# Recognizing a helical surface on an anaphase-promoting complex subunit

The target is a subunit, or perhaps one domain of a subunit, of the anaphase-promoting complex from asterid plants.

Target sequence: MSAYRTAARLFPGCHLPTLYIGMEYMRTHSFKLAEQFFMQAQVVCPSDPLVYNELGVVAYHMKEYKKAVWWFEKTLAHVPSSLSEMWEPTVVNLAHALRKLRRYNEAIIYYEKALALSTRSLSTYAGLAYTYHLQDNFTSAITYYHKALWLKPDDQFCTEMLTLALADECRLGIDPKVETIRSQLFG

The site is mostly helical and mixes nonpolar and aromatic side chains with charged ones. The binder is a 66-residue miniprotein that meets it mainly through its first and third helices and its C-terminal tail.

Starting binder: SKKEEVLQIGRDLVKEKEADPDVSEESVEKMKRALKELEKKAPSMTPLEVLENVFEMLIYASKPPL

Folding the sequences together gives this model.
């Protein structure tokens, strides 16, 4: 932290120290303060897409998912059209925000784009699985939960959600008790 | 000098990341190698160029939870 502040003092015309100070606040869950530093970095350098990504991530942490989508779309609009693997996190972040807004078909499109950039992403497989699960597409959900568990066999979320998806597929005639539990988890 | 202050910032940041349990040993070694190369090239660089290279060795885009 103090090194970033020293760099900001030495180079007030450079936005990077300010941006990284904001990232450190975000790591420690100080999201409002992090947002203030990201906005300051944006004022200094309005065109850096990394700043846009971080504004999107902090909005996501504050559960402002429409704002997060706006920032992630802005990020992708300002990177080369031939997306490099370095922007795969932004594509995944956009898919997550779209899923939170219940825009499931759009989220799936962006998760699939993220797989084209990096074929071994746990967060992408888990996100795809969960999105299909929320659409009641249990077959696809099970497939992607298994792919996620192939990458990380001890992942707690995917293990628990795979169990639920298998039960859901098996009980397509809808057990009232299972449907009640499922409704509480998926809304 | 301003350039030497920036190089010291780079050294301090690598030490901070080395002490961070969330940062892999592989990432720290990559940062250390990048810093060594930067120190060799620094005499032919401006202070701002050195600073930009220090931040380049730290590049990451944040990922929110699922």
């Amino acid at each position: 932290m103090s090194a970033y502040r020293t760099a900001a003092r030495l180079f007030p015309g450079c936005h990077l120290p300010t941006l990284y100070i904001g990232m450190e606040y975000m790591r420690t869950h100080s999201f409002k303060l992090a947002e203030q530093f990201f906005m300051q970095a944006q004022v200094v350098c309005p065109s850096d897409p990394l700043v846009y990504n971080e504004l999107g991530v902090v909005a996501y942490h504050m559960k402002e998912y429409k704002k997060a989508v706006w920032w992630f779309e802005k990020t992708l609009a300002h990177v080369p059209s031939s997306l490099s693997e370095m922007w795969e996190p932004t594509v995944v972040n956009l898919a997550h925000a779209l899923r939170k807004l219940r825009r499931y078909n759009e989220a799936i499109i962006y998760y699939e784009k993220a797989l084209a950039l990096s074929t071994r992403s746990l967060s992408t497989y888990a996100g795809l699985a969960y999105t299909y699960h929320l659409q009641d597409n249990f077959t696809s959900a099970i497939t992607y939960y298994h792919k996620a568990l192939w990458l990380k066999p001890d992942d707690q979320f995917c293990t628990e959600m795979l169990t639920l998806a298998l039960a859901d597929e098996c009980r397509l005639g809808i057990d009232p008790k299972v449907e009640t539990i499922r409704s509480q988890l998926f809304g | 000098s301003k350039k030497e202050e920036v190089l010291q910032i780079g050294r301090d940041l690598v030490k901070e990341k080395e002490a961070d349990p969330d940062v892999s040993e592989e990432s720290v070694e990559k940062m250390k190698r990048a810093l060594k190369e930067l120190e060799k090239k620094a005499p032919s660089m401006t202070p701002l160029e050195v600073l930009e290279n220090v931040f380049e060795m730290l590049i990451y885009a944040s990922k929110p939870p699922l």

All structures and binding effects here are computed, not measured. Each design is made from the running best and compared with it, and swaps always name binder residues.

## The third helix and the binder's loops

Phe55Glu replaces a ring that lies against the target's Tyr4, Ala7, Leu16, Pro17 and Tyr20. Computed binding goes down sharply, and the model finds no reliable placement for the binder. A carboxylate probably gives up water on this nonpolar patch without gaining a partner.

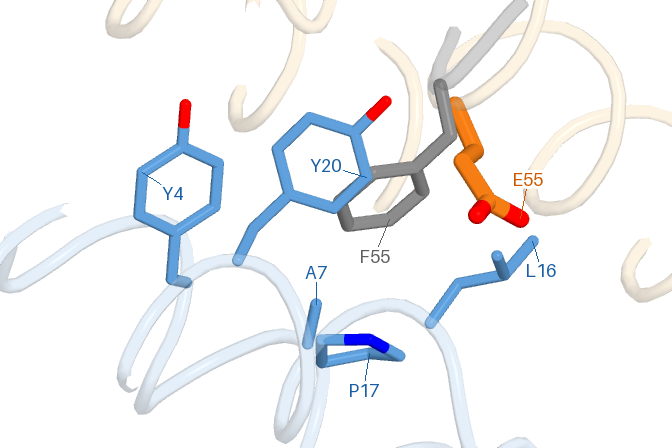
Phe55Glu, laid onto the earlier pose, near target Tyr4, Leu16 and Tyr20, with the old side chain gray, the new one orange and target residues blue. Throughout, dashed lines are the polar contacts of just the one model drawn; the description keeps to bonds found in a majority of the models.

Asp22Glu lengthens a loop residue that has no lasting contact with the target. Computed binding holds level, and the starting design remains the running best. The glutamate only grazes target Arg27, apparently too loosely to matter.

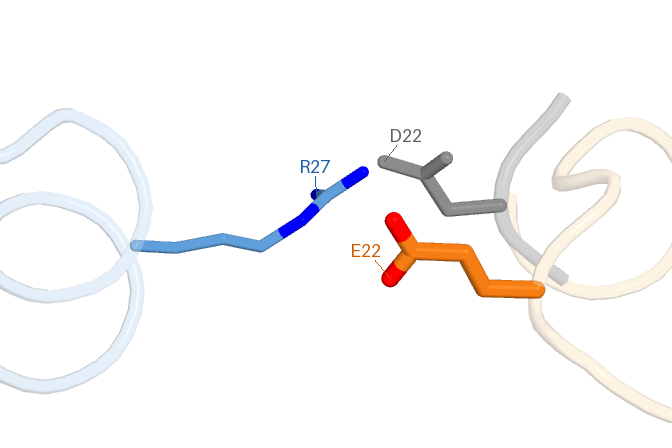
Asp22Glu beside target Arg27.

The next design pairs Leu51Lys with Leu66His. Leu51 rests on target Phe11 and Cys14, while Leu66 touches target Arg99, Ala126 and Phe157 and hydrogen-bonds through its backbone to target Tyr60 and Arg99. The pair sends computed binding far down and leaves the pose uncertain. A charge against Phe11 is a plausible cause, though the two swaps cannot be separated.

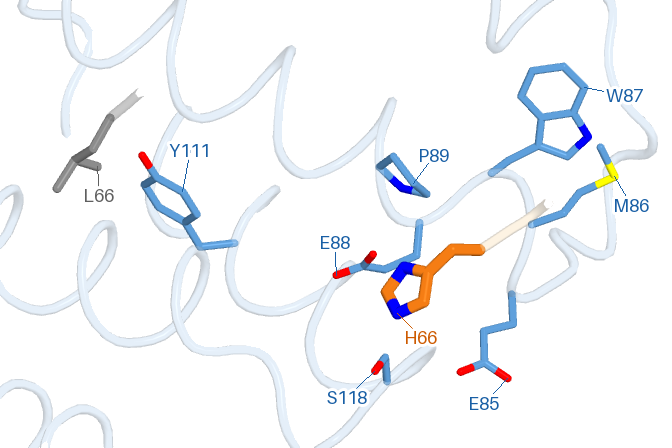
Leu66His, laid onto the earlier pose, with target Glu85, Trp87, Glu88 and Tyr111.

Val6Ile, Lys63Arg and Leu66Met alter residues that touch, respectively, target Phe11, Pro89 and the patch around Phe157. Computed binding goes down. Ile6 keeps its contact, Arg63 forms a salt bridge with target Glu88, and Met66 still reaches Phe157. However, the backbone bonds at position 66 disappear and the first helix lets go of target Thr6 and Leu10, losses that may outweigh the new ion pair.

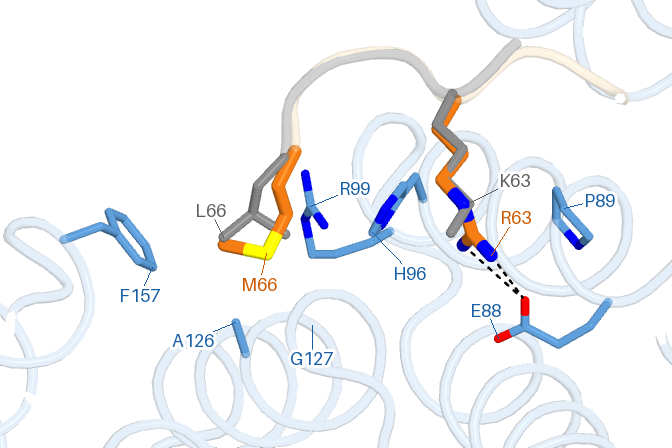
Leu66Met and Lys63Arg with target Glu88, Pro89, Arg99 and Phe157.

Pro64Leu and Leu66Asn both change the tail, where Pro64 sits on target Val57, Tyr60 and Asn93, and Leu66 lies by target Phe157. Computed binding goes up, making this the running best. Leu64 keeps the proline's partners, adds target His61 and Phe72, and bonds through its backbone to Asn93, whereas Asn66 makes only glancing contacts. Leucine's longer reach and the backbone NH that proline lacks could explain the gain, but neither swap is tested alone.

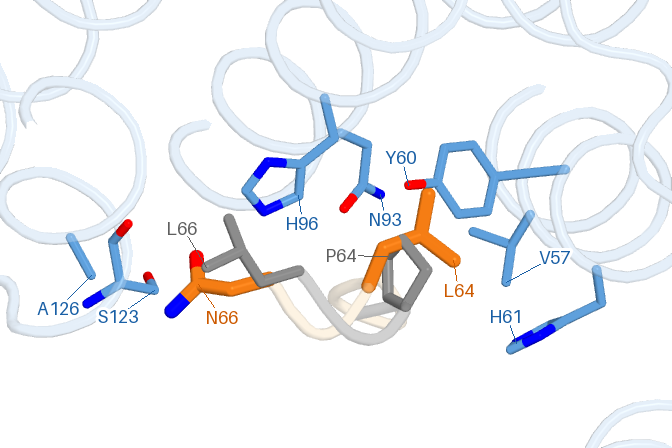
Pro64Leu and Leu66Asn with target Val57, Tyr60, His61, Asn93 and His96.

Leu51Asn, Phe55Ile and Ala61Arg come together. Leu51 and Phe55 cover the nonpolar surface from target Phe11 to Tyr20, and Ala61 skims target Leu50, Pro89 and their neighbors. There is a steep fall in computed binding, with no dependable pose. A polar amide at 51, a beta-branched side chain at 55 or a bulky charge at 61 could each disturb the seating of the helix.

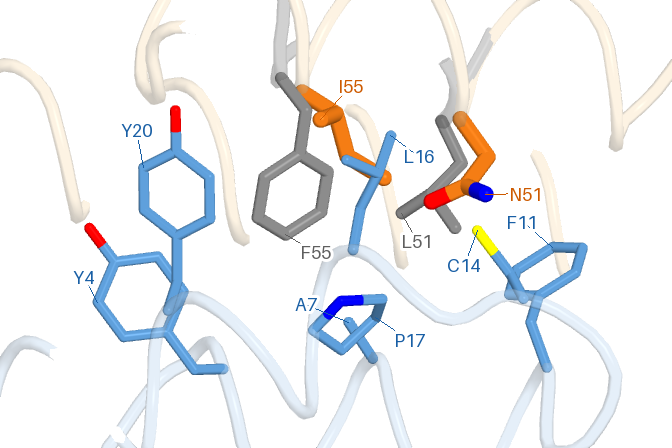
Phe55Ile and Leu51Asn, laid onto the earlier pose, with target Phe11, Cys14, Leu16 and Tyr20.

Tyr60Glu removes a binder ring that only brushes target Tyr20, Met23 and Leu50. Computed binding goes up, and the swap joins the running best. Glu60 itself hardly meets the target, but binder Ile59 now lies against target Tyr20 and Met23, and binder Glu52 against target Leu16. The benefit may be indirect, with the helix settling better once the ring is gone.

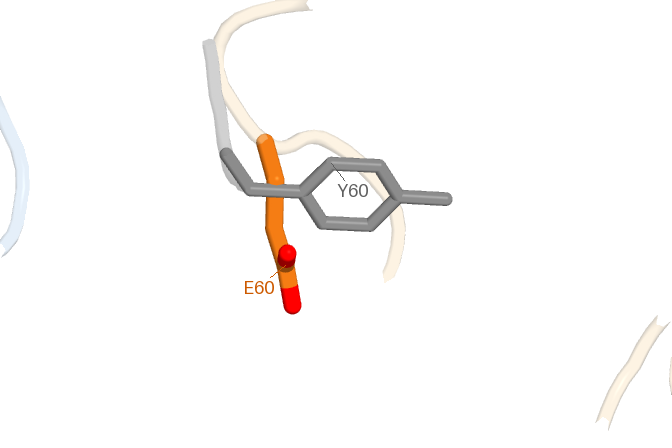
Tyr60Glu, with no target residue near enough to be drawn.

## The two helices and the surface around target Glu54

Leu13Ile changes a contact with target Ala3 and Tyr4. It comes with Ser62Gln, at a serine that touches target Val57 and hydrogen-bonds to Glu54, with backbone bonds to Asn53, Glu54 and Asn93. Together they bring computed binding down. Ile13 keeps the same partners, but Gln62 retains only the bond to Asn93, and binder Ile59 loses packing. The broken polar network is the likelier cause.

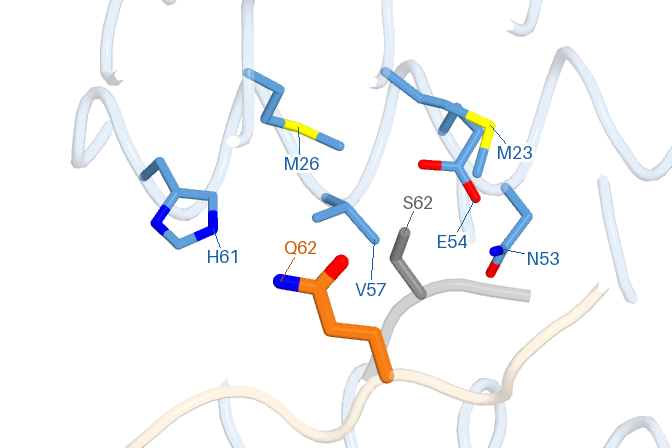
Ser62Gln with target Met23, Asn53, Glu54 and Val57.

Another design combines Ile9Met, Glu52Gln and Ser62His. Ile9 touches target Ala3 and Ala7, Glu52 touches target Leu16, and Ser62 holds its bonds around target Glu54. Computed binding goes up greatly, and all three swaps pass into the running best.

In the shifted pose, Met9 also reaches target Thr6, and Gln52 hydrogen-bonds to target Asp48, which a glutamate would tend to repel. His62 keeps bonds to Glu54 and Asn93 while packing against target Met23, Met26 and Val57. Imidazole seems suited to a spot that is both polar and greasy, although the credit cannot be divided among the swaps.

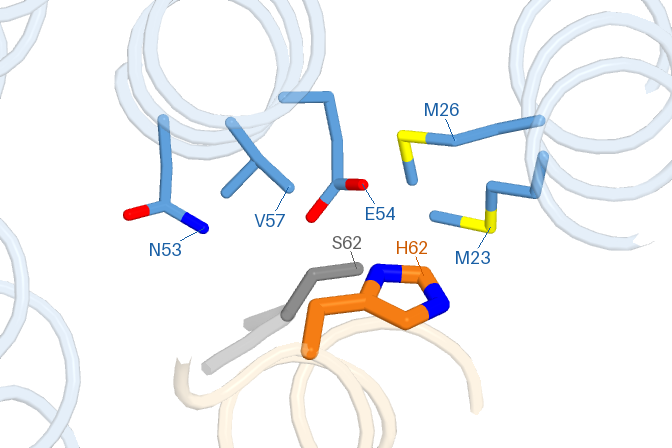
Ser62His with target Met23, Met26, Glu54 and Val57.

Phe55Leu and Ile59Val trim two nonpolar residues, the first touching target Ala7, Leu16 and Tyr20, the second target Leu50, Trp87 and Pro89. Computed binding scarcely moves, and neither swap is kept. Leu55 still covers Leu16 and Tyr20, and Val59 still covers Trp87 and Pro89. Position 55 thus appears to need a fitting hydrophobic side chain, though not necessarily a ring.

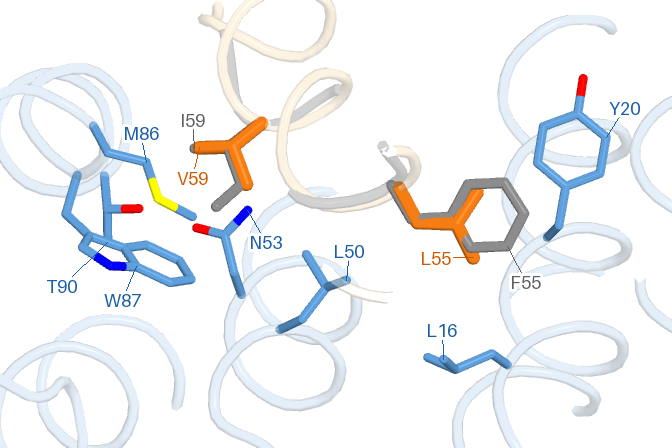
Ile59Val and Phe55Leu with target Leu16, Tyr20, Leu50 and Trp87.

## The tail and the surface around target Glu88

Glu5Ala, Glu56Gln and Leu64Arg span the interface. Glu5 pairs with target Arg9, Glu56 touches target Met86 near the like-charged Asp48, and Leu64 nestles among target Tyr60, His61, Phe72 and Asn93. The result is a large drop in computed binding. The pose shifts, Ala5 and Gln56 make little or no contact, and Arg64 leaves the aromatic pocket to pair with target Glu88. That salt bridge probably cannot repay both the vacated pocket and the lost pairing with Arg9.

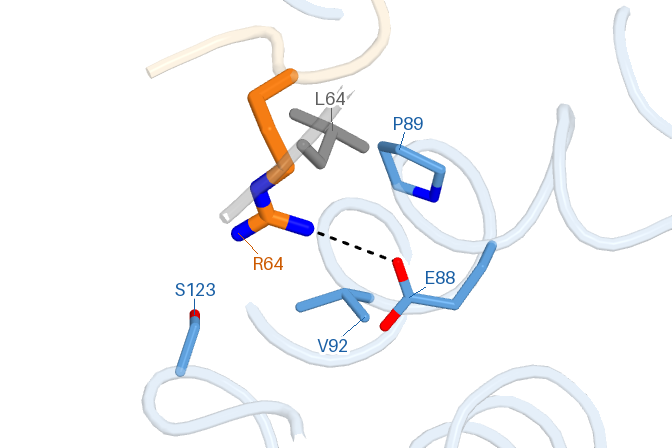
Leu64Arg with target Glu88, Pro89 and Val92, the old binder laid onto the new pose.

Glu26Leu replaces a second-helix residue bonded to the backbone of target Leu122, and His62Tyr replaces the imidazole bonded to target Glu54. Computed binding declines. Leu26 merely grazes target Arg120, while Tyr62 touches target Met23 and Arg27 and bonds to Glu24 instead of Glu54. The longer ring may not fit where histidine does, and the lost bond at 26 may add to the cost.

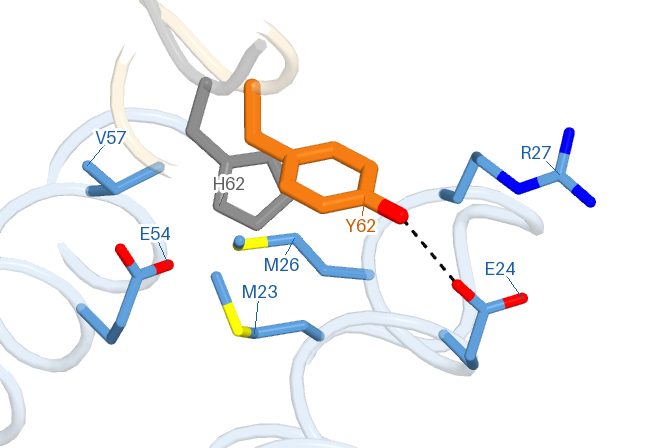
His62Tyr with target Met23, Glu24, Arg27 and Glu54.

Gln52Met and Lys63Glu are made together. Gln52 touches target Leu16 and bonds to Asp48. Lys63 forms a salt bridge with target Glu88, lies across Pro89 and Val92, and bonds to Ser123. Down goes computed binding, by a wide margin. Met52 keeps Leu16 but loses the hydrogen bond, and Glu63 retains only a faint contact with Ser123. Reversing the charge beside Glu88 is likely to be much of the penalty.

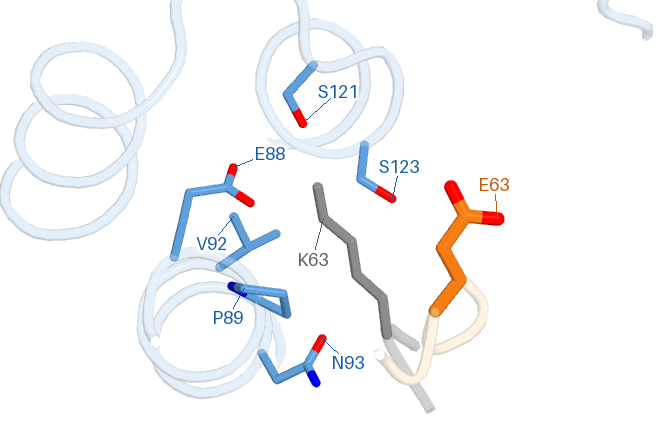
Lys63Glu with target Glu88, Pro89, Val92 and Ser123.

Ile59Val, on its own, shortens the side chain that meets target Leu50, Trp87 and Pro89. Computed binding is essentially unchanged, and the running best keeps isoleucine. Valine gives up only Leu50 among those partners, suggesting that this contact adds little. It also implies that Phe55Leu was close to neutral in the earlier pairing.

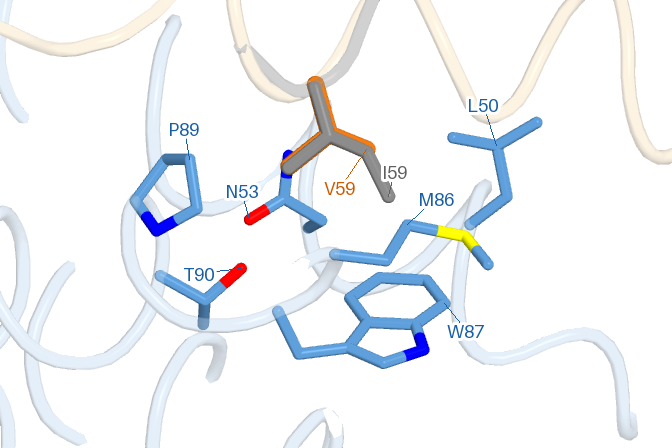
Ile59Val with target Leu50, Trp87 and Pro89.

Leu48Lys, His62Thr and Lys63Tyr replace, in turn, a contact with target Phe11, the ring by target Glu54 and the partner of target Glu88. Computed binding goes down heavily. Lys48 still touches Phe11, and Tyr63 packs on target Pro89 and Val92, but it offers Glu88 a hydrogen bond without a countercharge. Thr62 keeps only the backbone bond to target Asn93. The losses at 62 and 63 are plausible causes, though no swap is isolated.

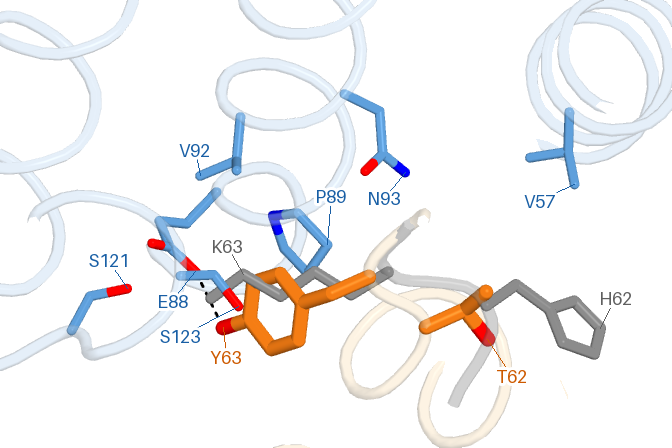
Lys63Tyr and His62Thr with target Val57, Glu88, Pro89 and Asn93.

## The whole interface

The best design overall carries Ile9Met, Glu52Gln, Tyr60Glu, Ser62His, Pro64Leu and Leu66Asn. Its computed binding is far above that of the start, and its interface is predicted with confidence.

Best binder: SKKEEVLQMGRDLVKEKEADPDVSEESVEKMKRALKELEKKAPSMTPLEVLQNVFEMLIEAHKLPN

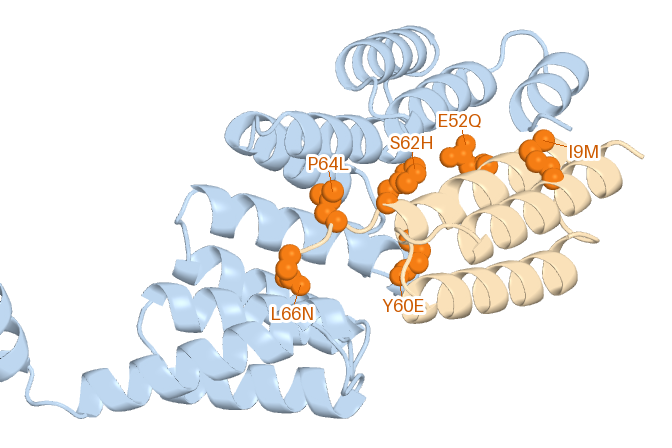
The whole complex, with the target pale blue, the binder pale orange and side chains that differ from the start as orange spheres.

The predictions favor nonpolar cover for the target's Ala7, Phe11, Leu16 and Tyr20, with leucine at binder position 51 and phenylalanine or leucine at 55. Isoleucine or valine serves at 59, and glutamate is preferred to tyrosine at 60. Methionine at 9 and a neutral hydrogen-bonding glutamine at 52, facing target Asp48, belong to the best combination.

At the other end, they favor histidine at 62, bonding to target Glu54 while packing on the methionines, lysine at 63 opposite target Glu88, and leucine at 64 in the aromatic pocket. Most of these preferences come from combined swaps, so they are less certain individually. The predictions argue against charged or polar side chains at 51 and 55, an acid at 63, a residue at 62 that abandons Glu54, and trading the packing at 64 for a salt bridge.